# A nanobody on the helical face of a zinc ribbon protein

The nanobody covered a mostly helical surface of its target, a zinc ribbon domain-containing protein from Bacteroidota, where hydrophobic side chains lay among charged and polar ones.

Target: MEVSMEREQVDYILVYFSYLMTSDEALALRHCTSSEKLATMTEGDREKMTPIYLSKGWLTDEKDALDLLKDGIDRFYQNVAERIMAEHADKVFMNKCPKCGRLARTPKARQCGHCGNEWR

Starting nanobody: QVQLQESGGGLVQAGGSLRLSCAASGNTRFLSVMGWYRQAPGKERELVASILRDGDTNYADSVKGRFTISRDNAKNTVYLQMNSLKPEDTAVYYCAAYRGFDYDRWPDNEDDYDYWGQGTQVTVSS

Predicted structure:
Amino acid sequence: MEVSMEREQVDYILVYFSYLMTSDEALALRHCTSSEKLATMTEGDREKMTPIYLSKGWLTDEKDALDLLKDGIDRFYQNVAERIMAEHADKVFMNKCPKCGRLARTPKARQCGHCGNEWR
Amino acid sequence: QVQLQESGGGLVQAGGSLRLSCAASGNTRFLSVMGWYRQAPGKERELVASILRDGDTNYADSVKGRFTISRDNAKNTVYLQMNSLKPEDTAVYYCAAYRGFDYDRWPDNEDDYDYWGQGTQVTVSS
Repeated sequence: MEVSMEREQVDYILVYFSYLMTSDEALALRHCTSSEKLATMTEGDREKMTPIYLSKGWLTDEKDALDLLKDGIDRFYQNVAERIMAEHADKVFMNKCPKCGRLARTPKARQCGHCGNEWR
Repeated sequence: QVQLQESGGGLVQAGGSLRLSCAASGNTRFLSVMGWYRQAPGKERELVASILRDGDTNYADSVKGRFTISRDNAKNTVYLQMNSLKPEDTAVYYCAAYRGFDYDRWPDNEDDYDYWGQGTQVTVSS
């Protein structure tokens, strides 16, 4: 697969269909965000907070989850959206504008954010 | 990294109004919840208002009807319009943001928020 989804499509899927993420994907995402937060702390605060974050599941040492992040966070987002569409396309409503064919902002939108067309 | 910068705080007489702004910069992808907390001297930080990306809002009982939260997703900015201010509203107001998808619901408490601003002082004189 050499052609990747457009960022707009990735973001739409992840925002509105994230319930289709696996538990490893959810752990990886939380781990990445928590790691950013810890990186802004002093060394003393980080040492104090790291075991707390591990106990809350906000960080993980699970290899299956961490391997999902190996090519960076943007590649991770892309891979998650592609996996969701490969395995659960029947559950994903891609709300495309009937006039211009572009993806609406939300699954329930009745107006196109690109051309202004309204429907239903 | 995400930075949150608050503005709009200051000194105001009771009954007056202030409008707070909080601009998010950096990697702002997937900031699903933004909101305002406040901390008065000697008290714990408490939720004031929060807003989902789709516009749904949540308010503390003490500010309902007086404060209005809104958000501009294109600018990654959240606003708090504070009307009918009381001396009890005196506090440092902090902007907070939550990045998430699996939790496209309201964070349960302040520990769930991922990013925080440095705060802006609001002082309401009697």

Numbering runs sequentially along each chain, without an antibody scheme. All structures and outcomes below were computed, and none has been checked by experiment.

## CDR3 and the helical face

The first candidate, Y103W in CDR3, left the predicted interaction essentially unchanged. The tyrosine had grazed target R30, and the tryptophan only brushed target S18 and Y19, so the larger ring found little to rest against. The starting design remained the current lead.

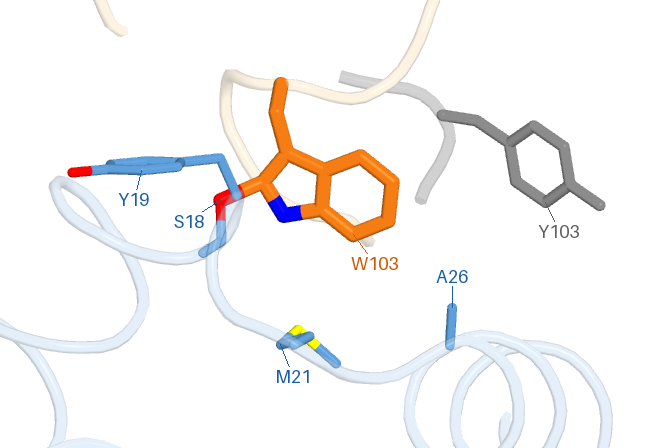
Y103W near target S18 and Y19, with the old binder overlaid on the new pose (old side chain gray, new orange, target blue). These views use one predicted model apiece and draw its polar contacts as dashes; some don't hold up in repeat predictions, and the text doesn't count them.

Y103W/N109S/D114Q, all in CDR3, gave a predicted gain and became the current lead. This time W103 lay against target V15 and Y16, plausibly burying hydrophobic surface. Position 109 had no stable contact before or after, while Q114 kept the aspartate's packing against target T33 without its charge. The gain could not be assigned to any one substitution.

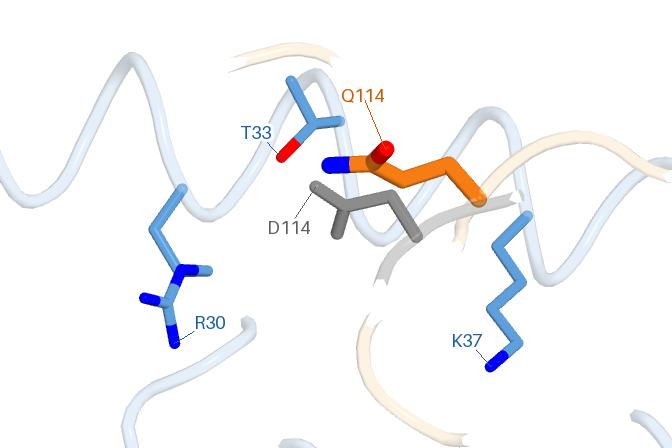
D114Q with target R30, T33 and K37.

## The hydrophobic patch and target K37

With F30V/Y113T, the modelled interaction got much weaker, and no reliable pose emerged. In the current lead, CDR1 residue F30 rested on target D11, L14, V15 and Y77, while the backbone of CDR3 residue Y113 hydrogen-bonded to target K37. Valine may have been too small for that patch, though threonine could also have disturbed CDR3.

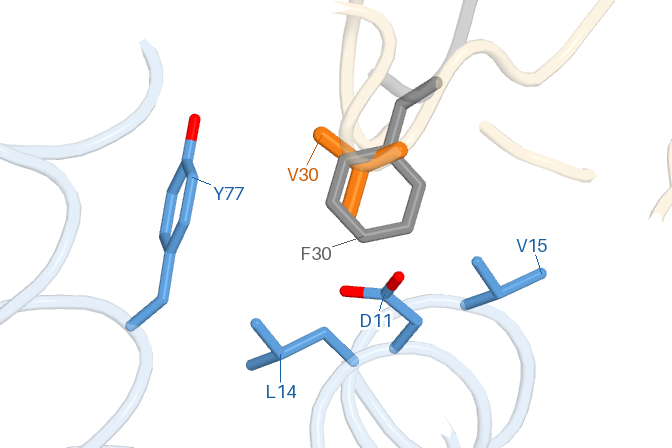
F30V with target D11, L14, V15 and Y77.

D111S in CDR3 was inferior by the score. Its backbone hydrogen bond to target K37 faded to a glancing contact, and binder Q114 lost its packing against target T33. Since serine offers the same backbone groups, the aspartate may have helped by shaping the loop.

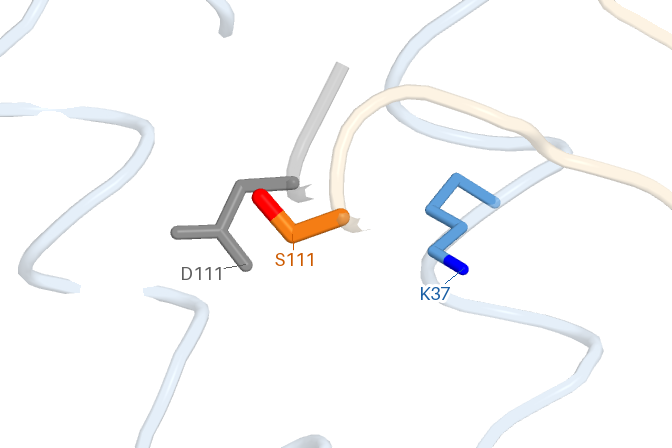
D111S beside target K37.

## The acidic pair beside the patch

R29I/F101T/D111S produced a large predicted loss, and the complex could not be placed with confidence. CDR1 residue R29 had formed salt bridges with target D11 and D74, which isoleucine cannot make. CDR3 residue F101 had nestled among target L14, S18, M21, L29 and Y77, a space that threonine would probably fill poorly. Either change could have added to the cost of D111S.

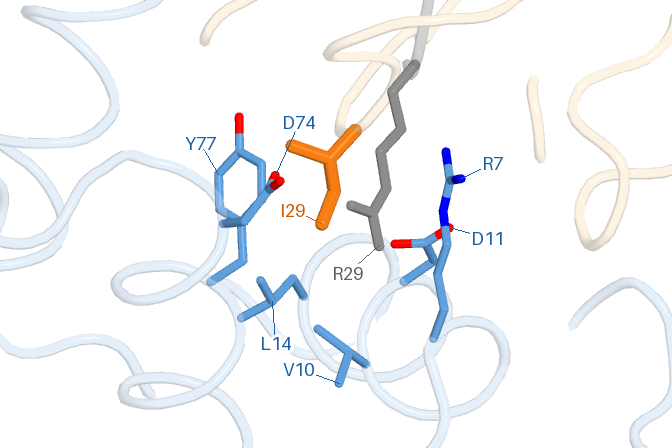
R29I with target R7, D11, D74 and Y77.

N27D/R29K/F101L was predicted to bind far worse, leaving no dependable pose to inspect. CDR1 residue N27 had skimmed target I73 and D74, so an aspartate there might have been repelled. Lysine kept the charge at 29 but lacked arginine's broad guanidinium group, and leucine kept 101 hydrophobic but smaller. Their separate effects were unresolved.

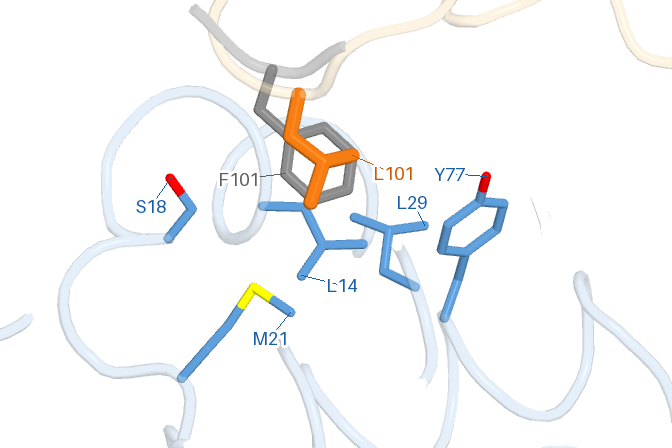
F101L overlaid on the earlier pose, with target L14, S18, M21, L29 and Y77.

R29H/Q114S was far inferior by the score, and its placement was uncertain. Histidine, shorter and mostly neutral, seemed unlikely to bridge target D11 and D74 or match arginine's packing against target R7 and Y77. Serine at 114 also offered less surface to target T33.

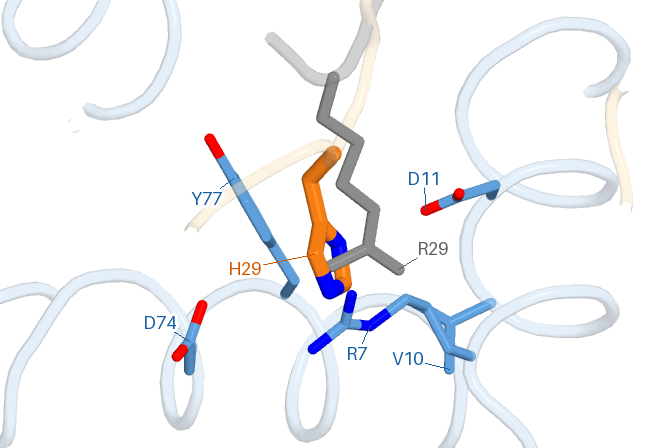
R29H with target R7, D11, D74 and Y77.

## CDR3 around target W58 and K37

The CDR3 substitutions D112E/Y113F strengthened the modelled interaction and were carried forward. D112 had hardly reached target W58, whereas the longer glutamate packed against it. F113 kept the backbone hydrogen bond to target K37, which needed no tyrosine hydroxyl. Elsewhere, binder D111 settled against target W58, binder Q114 hydrogen-bonded to target T33, and binder Q1 gained a backbone hydrogen bond to target E36. Together, the pair may have seated the loop more closely.

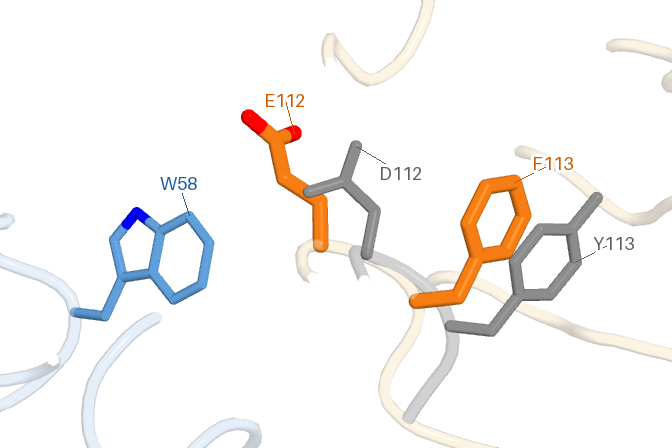
D112E/Y113F with target W58.

E110D in CDR3 was about level by the score and was not kept. Both acids made only marginal contact with target K37. A salt bridge appeared between binder D111 and target K56, but brought no evident benefit.

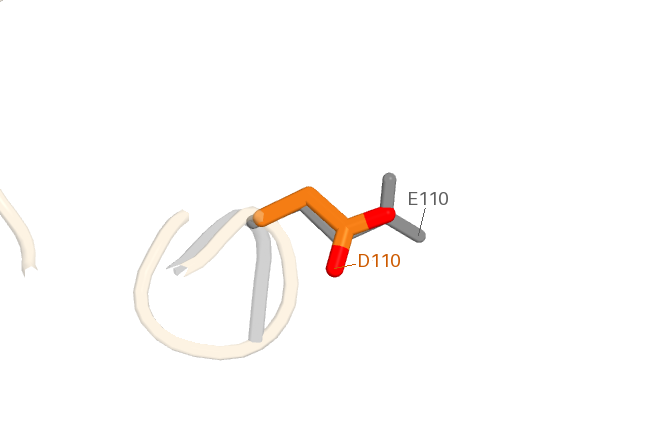
E110D, with no target residue near enough to draw.

## CDR1 and CDR3 across the helices

For R29G/G100R/E110L, the predicted loss was large, and no trustworthy pose was found. Glycine removed the side chain that had paired with target D11 and D74. In CDR3, G100 had only brushed target L29, and E110 target K37. The missing salt bridges were a plausible cause, although a bulky arginine at 100 could also have distorted the loop.

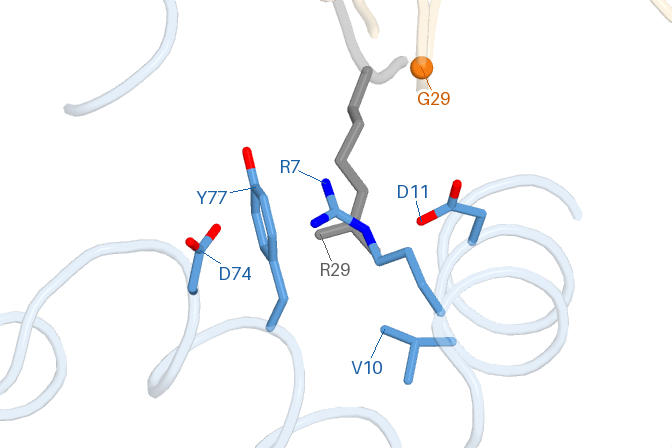
R29G with target R7, D11, D74 and Y77.

F101S alone made the modelled interaction far weaker. Serine retained the backbone hydrogen bond to target S18 and the packing against target L29, but gave up packing against target L14, S18, M21 and Y77. Hydrogen bonds from binder Q1 to target E36 and from binder N27 to target D74 also disappeared. The patch appeared to need nonpolar bulk at 101.

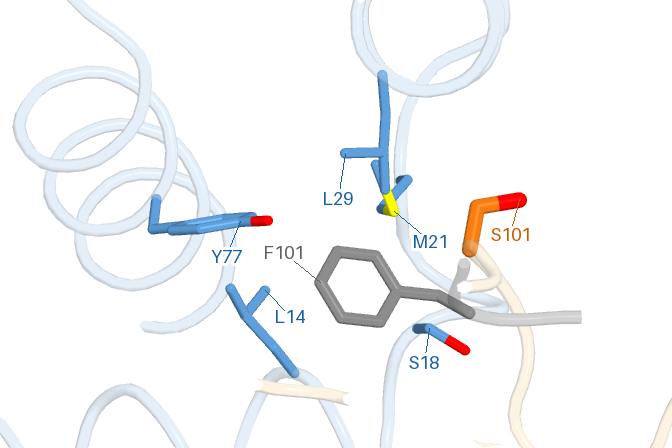
F101S with target L14, S18, M21, L29 and Y77.

Q114D, a return to the starting residue, was predicted to bind worse. Aspartate still lay against target T33, but traded the hydrogen bond to it for a salt bridge with target R30. The same Q1 and N27 hydrogen bonds were lost, as was the packing of binder Y115 against target E36. Neutral glutamine seemed to support this network better, at least in this background.

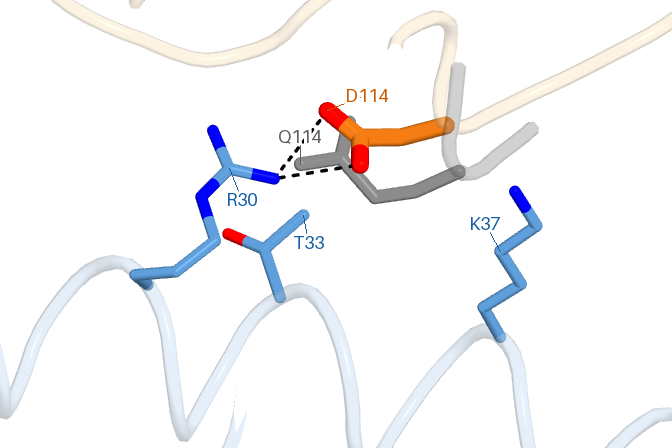
Q114D with target R30, T33 and K37.

## The hydrophobic patch and its rim

R53Y in CDR2 was superior by the score and became the current lead. Both side chains rested on target V15, but an aromatic ring may have suited that nonpolar neighbour better than a charged group. Binder W103 also gained a hydrogen bond to the backbone of target L14.

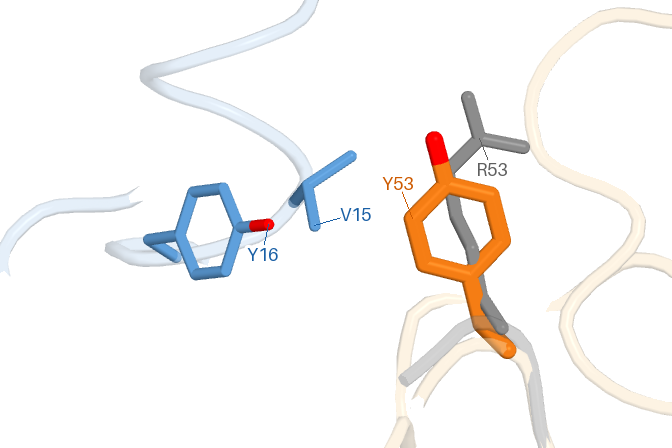
R53Y with target V15 and Y16.

F30Y/D56L/F101L brought a predicted gain, and all three substitutions were retained. Y30 added a hydrogen bond to target D11 and stayed against target D11, L14 and Y77, though no longer V15. L101 kept its packing against target L14, M21 and L29 and its backbone hydrogen bond to target S18, but ceased to pack against S18 and Y77. CDR2 position 56 had no persistent contact either way. The new hydrogen bond was a possible explanation, but was not isolated. Leucine's acceptance here suggested that N27D/R29K/F101L had suffered mainly from its CDR1 changes.

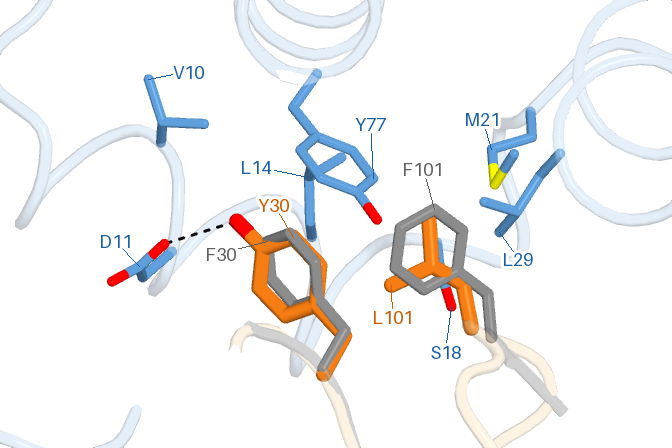
F101L and F30Y with target D11, L14, S18, M21, L29 and Y77.

N27R/R29K/F113Q was predicted to bind much worse, with no well-defined pose. N27 had been peripheral to target I73 and D74, and glutamine could in principle have kept the backbone hydrogen bond from 113 to target K37. Suspicion therefore fell on lysine, which may not have engaged target D11 and D74 together as arginine had.

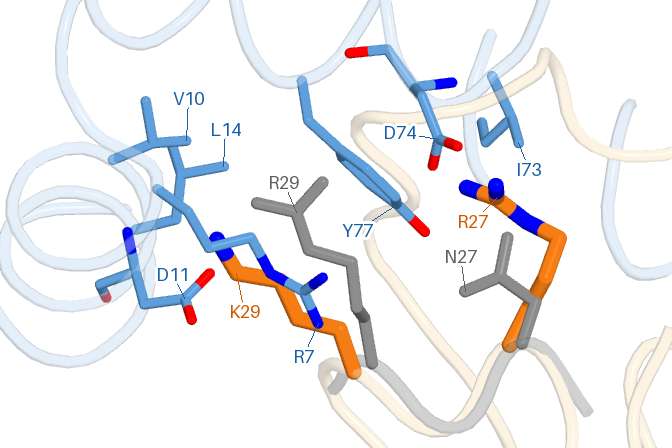
R29K and N27R overlaid on the earlier pose, with target R7, D11, I73, D74 and Y77.

## The whole interface

The best design carried F30Y/R53Y/D56L/F101L/Y103W/N109S/D112E/Y113F/D114Q. It was far superior to the start by the score, and its interface was predicted with confidence.

Final nanobody: QVQLQESGGGLVQAGGSLRLSCAASGNTRYLSVMGWYRQAPGKERELVASILYDGLTNYADSVKGRFTISRDNAKNTVYLQMNSLKPEDTAVYYCAAYRGLDWDRWPDSEDEFQYWGQGTQVTVSS

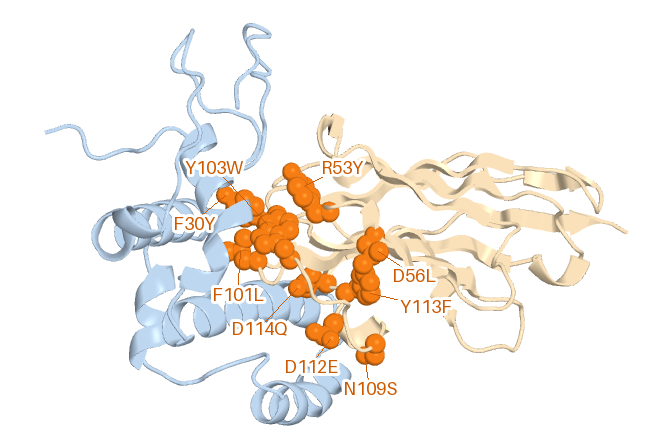
The final complex, with the target pale blue, the binder pale orange and the substituted side chains as orange spheres.

In CDR1, the predictions favored arginine at 29, bridging target D11 and D74, and an aromatic ring at 30 over target L14 and Y77. Every candidate lacking R29 showed a large predicted loss, even with lysine, although each also carried other substitutions. On the hydrophobic patch, the predictions favored leucine or phenylalanine at binder position 101 and tyrosine at 53, with tryptophan accommodated at 103.

Further along CDR3, they favored aspartate at 111 near target K37, the E112/F113 pair beside target W58 and K37, and glutamine at 114 against target T33. They argued against replacing R29, shrinking binder residue 30, placing a small polar residue at 101, or exchanging the glutamine's hydrogen bond at 114 for a salt bridge.